User: The target is a DUF2116 family zinc-ribbon domain-containing protein from unclassified Bacteroidota, possibly just one domain of it.

Target sequence: MKERKCLECSEVIYGRSDKKFCSDQCRNTFNNRTNSISNTYIRKVNYIIRKNRKILEESLENSEKDAIRINRKKLIDKGFNFDYYTNIYKTQNNKYYYFSYEYGFTKIDDEYYTVVLRREYLNE

Starting nanobody, numbered sequentially rather than by an antibody scheme: QVQLVESGGGLVQAEGSLRLSCLVSGDVKNLGLMGWYRQAPGKQREFVARIAVSGKTLYADSVRGRFTISKDNSKKTLYLQMGSLQPEDTAVYYCRLDDVEPYWGQGTQVTVSS

Backbone model:
Amino acid sequence: MKERKCLECSEVIYGRSDKKFCSDQCRNTFNNRTNSISNTYIRKVNYIIRKNRKILEESLENSEKDAIRINRKKLIDKGFNFDYYTNIYKTQNNKYYYFSYEYGFTKIDDEYYTVVLRREYLNE
Amino acid sequence: QVQLVESGGGLVQAEGSLRLSCLVSGDVKNLGLMGWYRQAPGKQREFVARIAVSGKTLYADSVRGRFTISKDNSKKTLYLQMGSLQPEDTAVYYCRLDDVEPYWGQGTQVTVSS
Repeated sequence: MKERKCLECSEVIYGRSDKKFCSDQCRNTFNNRTNSISNTYIRKVNYIIRKNRKILEESLENSEKDAIRINRKKLIDKGFNFDYYTNIYKTQNNKYYYFSYEYGFTKIDDEYYTVVLRREYLNE
Repeated sequence: QVQLVESGGGLVQAEGSLRLSCLVSGDVKNLGLMGWYRQAPGKQREFVARIAVSGKTLYADSVRGRFTISKDNSKKTLYLQMGSLQPEDTAVYYCRLDDVEPYWGQGTQVTVSS
């Protein structure tokens, strides 16, 4: 005899062969938990990128210089995460800028990065 | 396609006031991060003031309390209200619109006589 089991509670299911849950309560519990896991990762990624954006924004807003150079160690100390960004912009001079929304950075050398704002992204 | 045109410069007596304007033309919906810089003859261009996307302002120590930066997105204009002007404020004043490749105006002359 072949038993079909509820995806949430593992109890035996009776009825139609396409039934996946023993009750509406189990279906709702399973769906809510599954949606919560997906939303948690989305929120984690959003938090990382928003933190990166804030670090870049503050660096640019507080500098008197025409172009902002910031030390890599200082970025790391502030909790900057180089693995996450929203997009890449390539200039005609083959320089790559990595953006967290409207603020971006590019590597100068092993110690320093340039921070910029791309005004075009403000219009979206 | 974006152009910056400064105006409002001229000759003014010491302790006087002057208001600079920078009109931004072209496909511009938000002024973004903008600033004023100045260059006296024989000197490097120096920072004067900046206004951020958020509206936060930053001033060089030499002008703090005397100059006020502001912007009006509806008029696409950046302003610099300069008060208590001194001869050392004499320079060509430049408007800057920050971007990956920033835009500069051609400058407006401010001359402060003693």

Where is the site?

Model: It spans the target's helix end and loop from Leu60 to Asp66, strand residues including Ile68, Tyr89 and Tyr97, and the stretch from Val116 to Asn123. All structures and outcomes here are computed, not measured. Each candidate is compared with the template, the best design so far.

User: The binder's Arg50, in CDR2, hydrogen-bonds to the backbone of target Leu60, Ser63 and Lys65. How does p.Arg50His compare?

Model: It is predicted to fall far below the template, with no reliable pose. Histidine is probably too short and rigid to reach those backbone carbonyls.

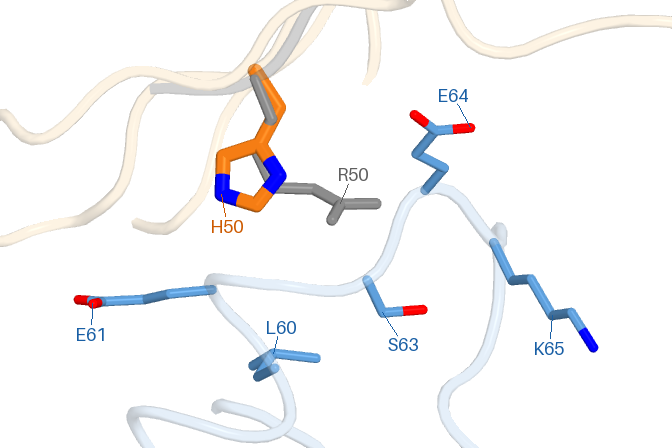
p.Arg50His laid onto the template's pose, with the old side chain gray, the new orange, and target residues including Leu60, Ser63 and Lys65 blue. Here and below, any dashes link polar atoms that lie close in one sampled model; only those that persist from model to model count as bonds in the text.

User: In CDR3, Asp99 rests against target Arg118 and Arg119 and hydrogen-bonds to the latter's backbone. Is binding lost with p.Asp99Gly?

Model: No, predicted binding improves, making this the template. Glycine only grazes target Val116, Leu117 and Arg119, while the binder's Asp98 gains a backbone hydrogen bond to Arg119. Removing the side chain may let the loop settle closer.

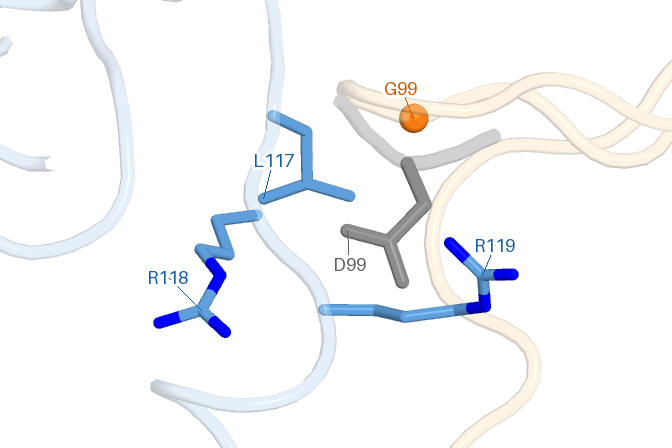
p.Asp99Gly beside target Leu117, Arg118 and Arg119.

User: Starting from that lightly touching glycine, does p.Gly99Glu make the binder less sticky?

Model: Yes, far less in the prediction, and its placement becomes uncertain. Despite the target's nearby arginines, room or backbone flexibility seems to matter more here than complementary charge.

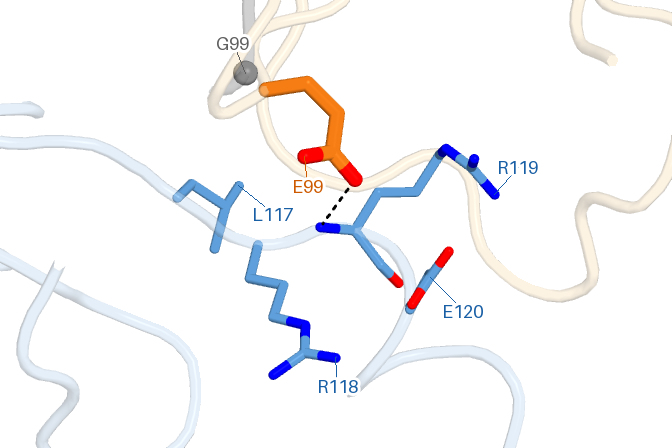
p.Gly99Glu beside target Leu117 through Glu120.

User: Leu31, in CDR1, just brushes target Arg119. With p.Leu31Phe alone, would binding stay the same?

Model: No, it is expected to drop sharply, without a dependable pose. So faint a contact doesn't explain this; the ring might disturb CDR1's own shape.

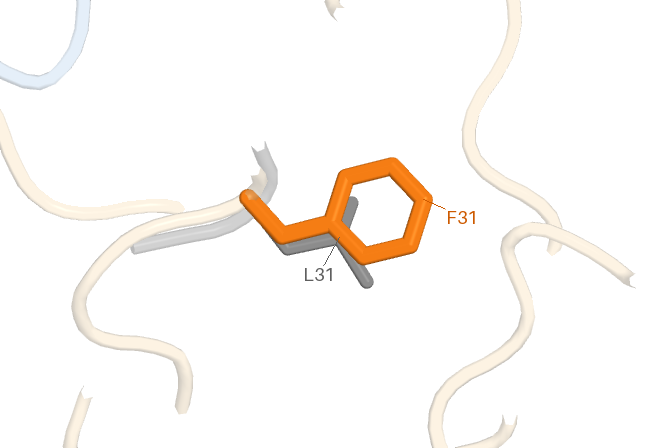
p.Leu31Phe, with no target residue close enough to draw.

User: Gly99 skims target Val116, Leu117 and Arg119. Evaluate p.Gly99Val.

Model: It is predicted to underperform badly. Valine sits against target Leu117, Arg119 and Leu122, and CDR1 gains contacts. However, the binder's Leu97 and Asp98 lose their hold on target Arg119, and its Val53 leaves target Leu122. A side chain here apparently displaces useful neighbors.

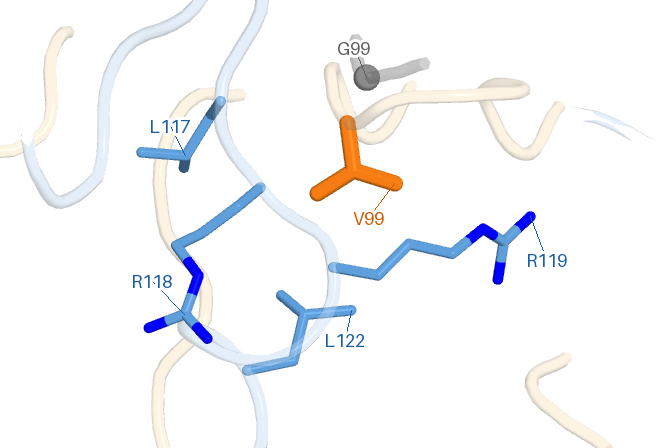
p.Gly99Val beside target Leu117, Arg118, Arg119 and Leu122.

User: The binder's Leu97, in CDR3, lies against target Arg119. Is binding lost with p.Leu97Gln?

Model: Yes, predicted binding declines. Glutamine still touches Arg119, and hydrogen bonds appear elsewhere, but leucine probably suits the nonpolar stem of that arginine better.

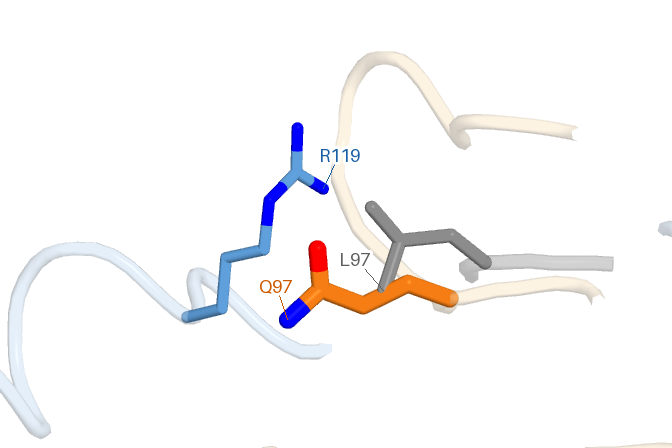
p.Leu97Gln beside target Arg119.

User: Val100, in CDR3, nestles against target Tyr97, Val116 and Arg118 and pairs backbones with Leu117. Is p.Val100Phe less sticky?

Model: Yes, as modelled. The backbone pairing survives, but the ring meets target Tyr89, Thr91 and Tyr97 and leaves Val116 and Arg118. It seems too large for valine's niche.

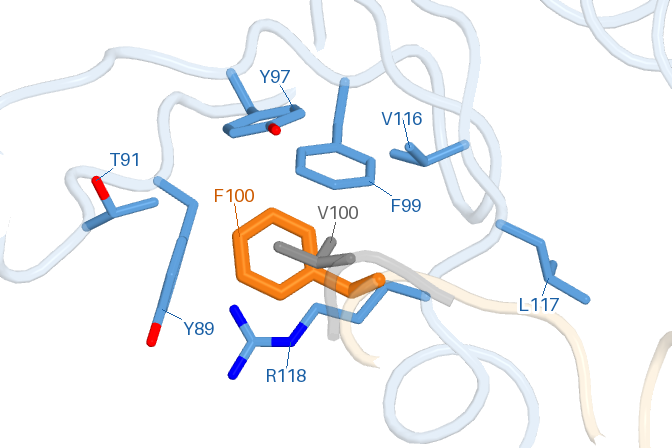
p.Val100Phe among target Tyr89, Thr91, Tyr97, Val116 and Arg118.

User: Leu58, in CDR2, leans on target Asn62. Would p.Leu58Phe leave binding unchanged?

Model: No, a large decrease is predicted. The ring touches target Asn62, Ser63 and Glu64, and new hydrogen bonds form elsewhere. Yet the binder's Asn30, Phe47 and Val53 lose contact with target Leu122, Glu64 and Leu117, respectively. The bulk likely shifts the whole binder.

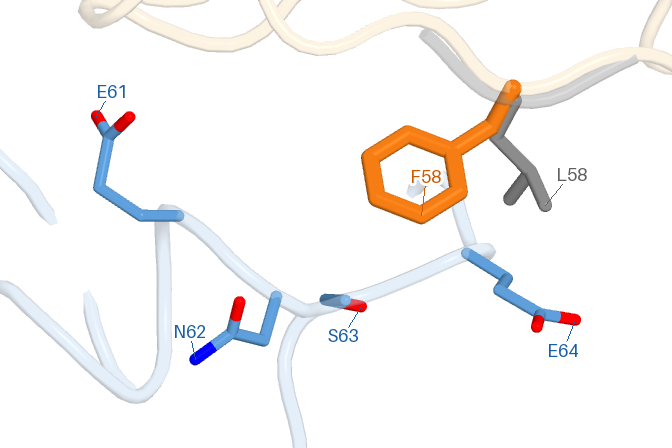
p.Leu58Phe beside target Glu61 through Glu64, with the old binder laid onto the new pose.

User: Consider p.Val100Ala, at the valine touching target Tyr97, Val116 and Arg118. How does it fare?

Model: It is predicted to trail the template by far, with no convincing pose. A lone methyl group presumably leaves this largely hydrophobic niche underfilled.

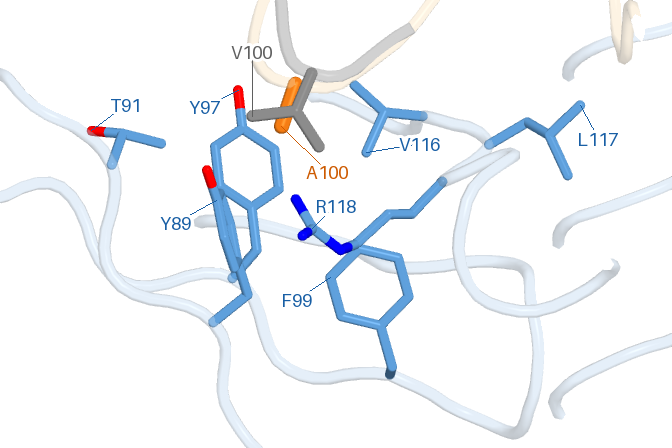
p.Val100Ala among target Tyr89, Tyr97, Val116 and Arg118.

User: Is binding lost with p.Leu97Lys, at the leucine resting on target Arg119?

Model: Yes, computed binding falls steeply, and no trustworthy pose emerges. Like glutamine, lysine gives up leucine's hydrophobic tip, and its positive charge may also repel the arginine.

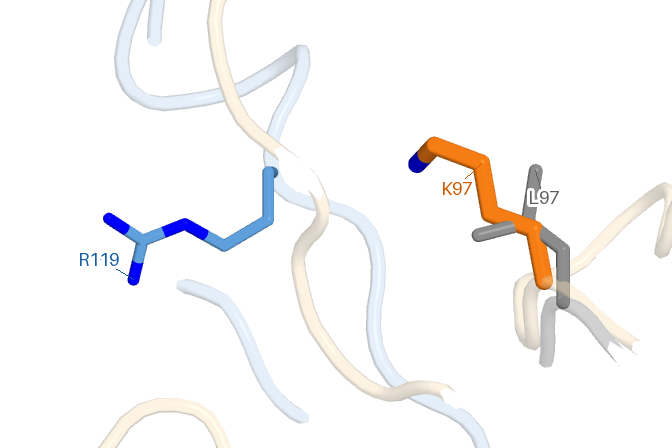
p.Leu97Lys beside target Arg119.

User: Val28, in CDR1, has only a glancing contact with target Arg119. Does p.Val28Gln reduce stickiness?

Model: Yes, the candidate is predicted to be less sticky. Glutamine touches Arg119 just as faintly, so the contacts offer no explanation.

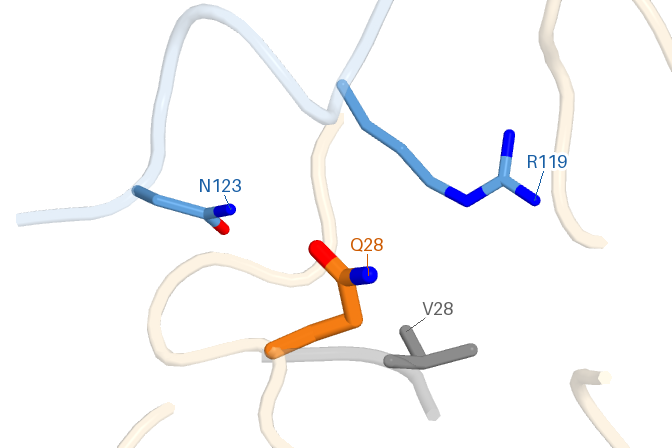
p.Val28Gln near target Arg119 and Asn123.

User: In the template, Arg50 hydrogen-bonds to the backbone of target Ser63 and Lys65. Would binding hold steady with p.Arg50Lys?

Model: No, it is expected to increase, and this candidate becomes the template. Lysine bonds to the backbone of target Leu60 and Ser63. It keeps the reach and charge that histidine lacks, and its compact tip may fit the carbonyls at this helix end better than arginine's.

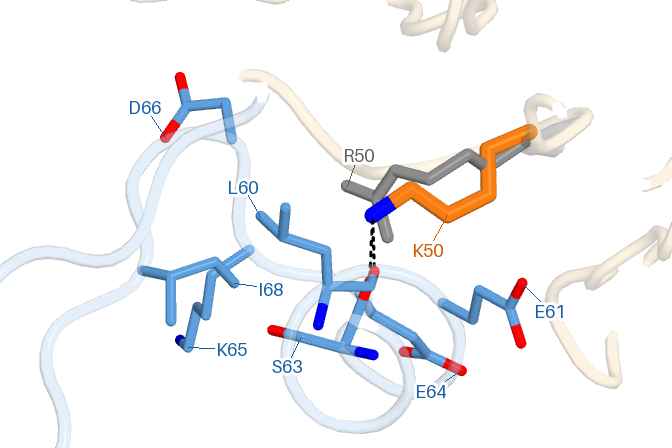
p.Arg50Lys beside target Leu60, Ser63 and Lys65.

User: Leu33, in CDR1, contacts target Leu60. Evaluate p.Leu33Arg.

Model: It is predicted to do much worse. Arginine still touches Leu60 and hydrogen-bonds to the backbone of target Leu60, Ser63, Lys65 and Asp66. Meanwhile, the binder's Lys50 loses both its bonds and turns to the backbone of target Glu64. The two positive side chains probably compete for one site.

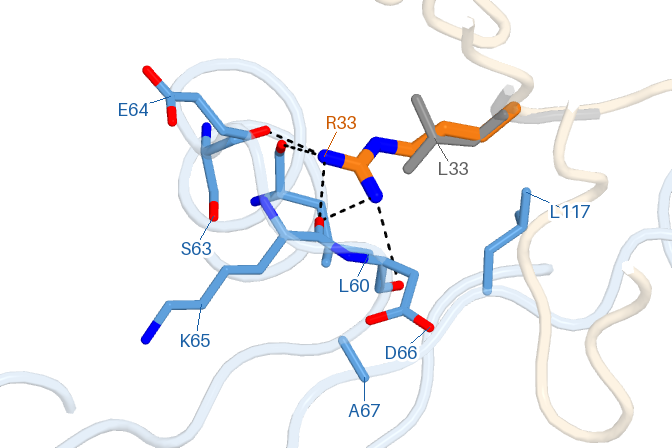
p.Leu33Arg beside target Leu60, Ser63, Lys65 and Asp66.

User: Val100 still meets target Tyr97, Val116 and Arg118 and pairs with Leu117. Is binding lost with p.Val100Ile?

Model: No, predicted binding is about the same, so the template keeps valine. Isoleucine retains the side-chain contacts and adds target Tyr89 and Phe99, but loses the backbone bond. A medium, branched side chain seems to suit the niche either way.

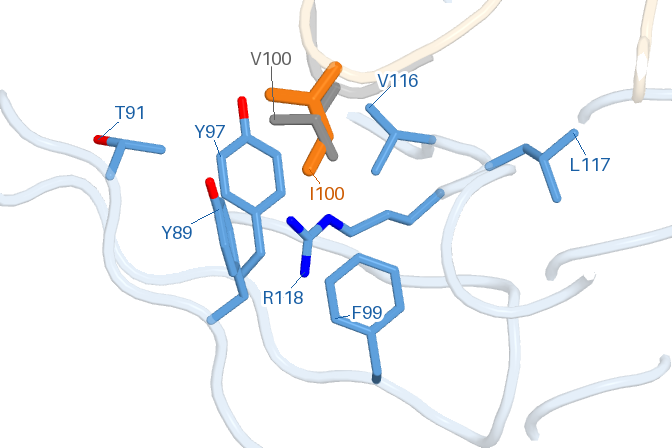
p.Val100Ile among target Tyr89, Tyr97, Phe99, Val116 and Arg118.

User: With Leu58 lying against target Asn62, does p.Leu58Thr make the binder less sticky?

Model: Yes, according to the prediction. Threonine trades that contact for a hydrogen bond to the backbone of target Glu61, while the binder's Ser54 loses its bond to Glu61. Taken with phenylalanine, this suggests leucine's size and shape suit the spot.

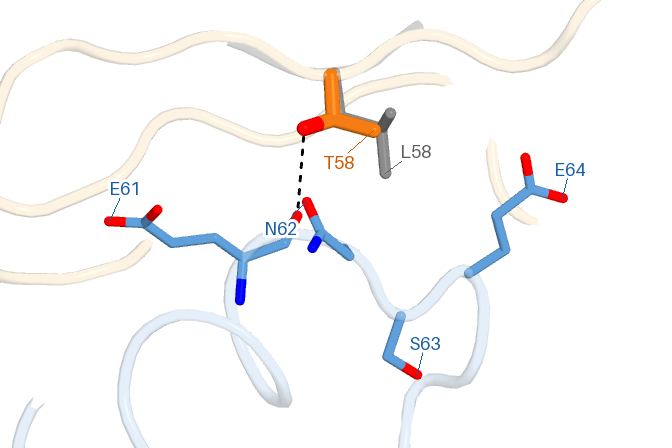
p.Leu58Thr beside target Glu61 through Glu64.

User: Asp98, in CDR3, makes a backbone hydrogen bond to target Arg119. If p.Asp98Phe were the only difference, would binding remain the same?

Model: No, it is predicted to rise, giving a new template. The bond persists, the ring settles on target Asp66 and Ile68, and the binder's Tyr37 gains hydrogen bonds to the backbone of target Glu64 and Lys65. The replacement likely helps by covering hydrophobic surface and removing a negative charge near Asp66.

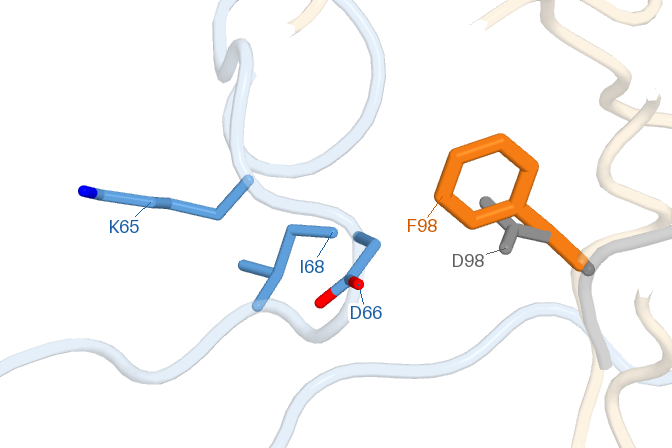
p.Asp98Phe beside target Lys65, Asp66 and Ile68.

User: Arg96, in CDR3, presses against target Asp66 and hydrogen-bonds to its backbone. How does p.Arg96Ala compare?

Model: It is predicted to underperform the template. Alanine makes no lasting target contact. Despite some new contacts elsewhere, the binder's Phe98 leaves target Ile68, and its Tyr37 and Val100 each lose a contact too. Arginine probably anchors this part of the interface.

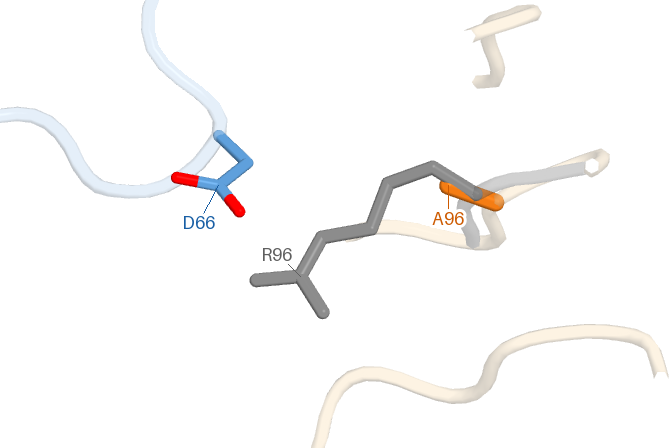
p.Arg96Ala beside target Asp66.

User: Which design is best overall?

Model: The one carrying p.Arg50Lys + p.Asp98Phe + p.Asp99Gly. Its predicted binding is far better than the start's, with a confidently modelled interface.

Its sequence: QVQLVESGGGLVQAEGSLRLSCLVSGDVKNLGLMGWYRQAPGKQREFVAKIAVSGKTLYADSVRGRFTISKDNSKKTLYLQMGSLQPEDTAVYYCRLFGVEPYWGQGTQVTVSS

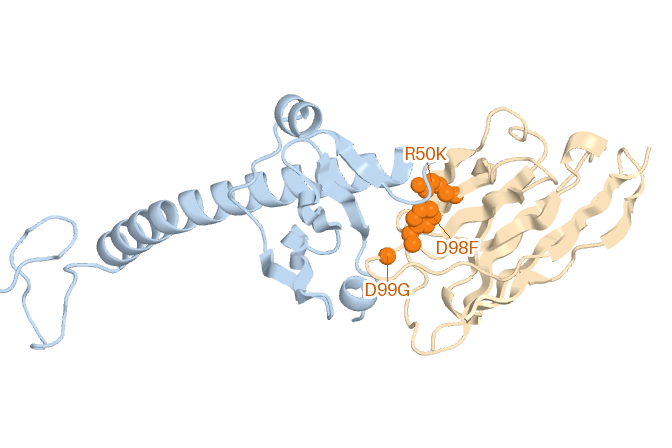
The final complex, with the target pale blue, the binder pale orange, and side chains that differ from the start as orange spheres.

User: What does this target want from a binder?

Model: Along the target's Leu60 to Asp66 stretch, the predictions favor long, positive side chains that bond to backbone: the binder's Lys50 and Arg96. Beside them, they favor leucines at binder positions 33 and 58, against target Leu60 and Asn62.

In CDR3, they favor leucine at 97 against target Arg119, phenylalanine at 98 over target Ile68, glycine at 99, and valine or isoleucine at 100 against target Tyr97 and Val116.

They disfavor histidine at 50, a competing arginine at 33, alanine at 96, polar or positive residues at 97, side chains at 99, and much larger or smaller residues at 58 and 100. The binder's Val28 and Leu31 also fare better than the replacements tried, despite minimal contact. Extra contacts tend not to pay when they displace existing ones.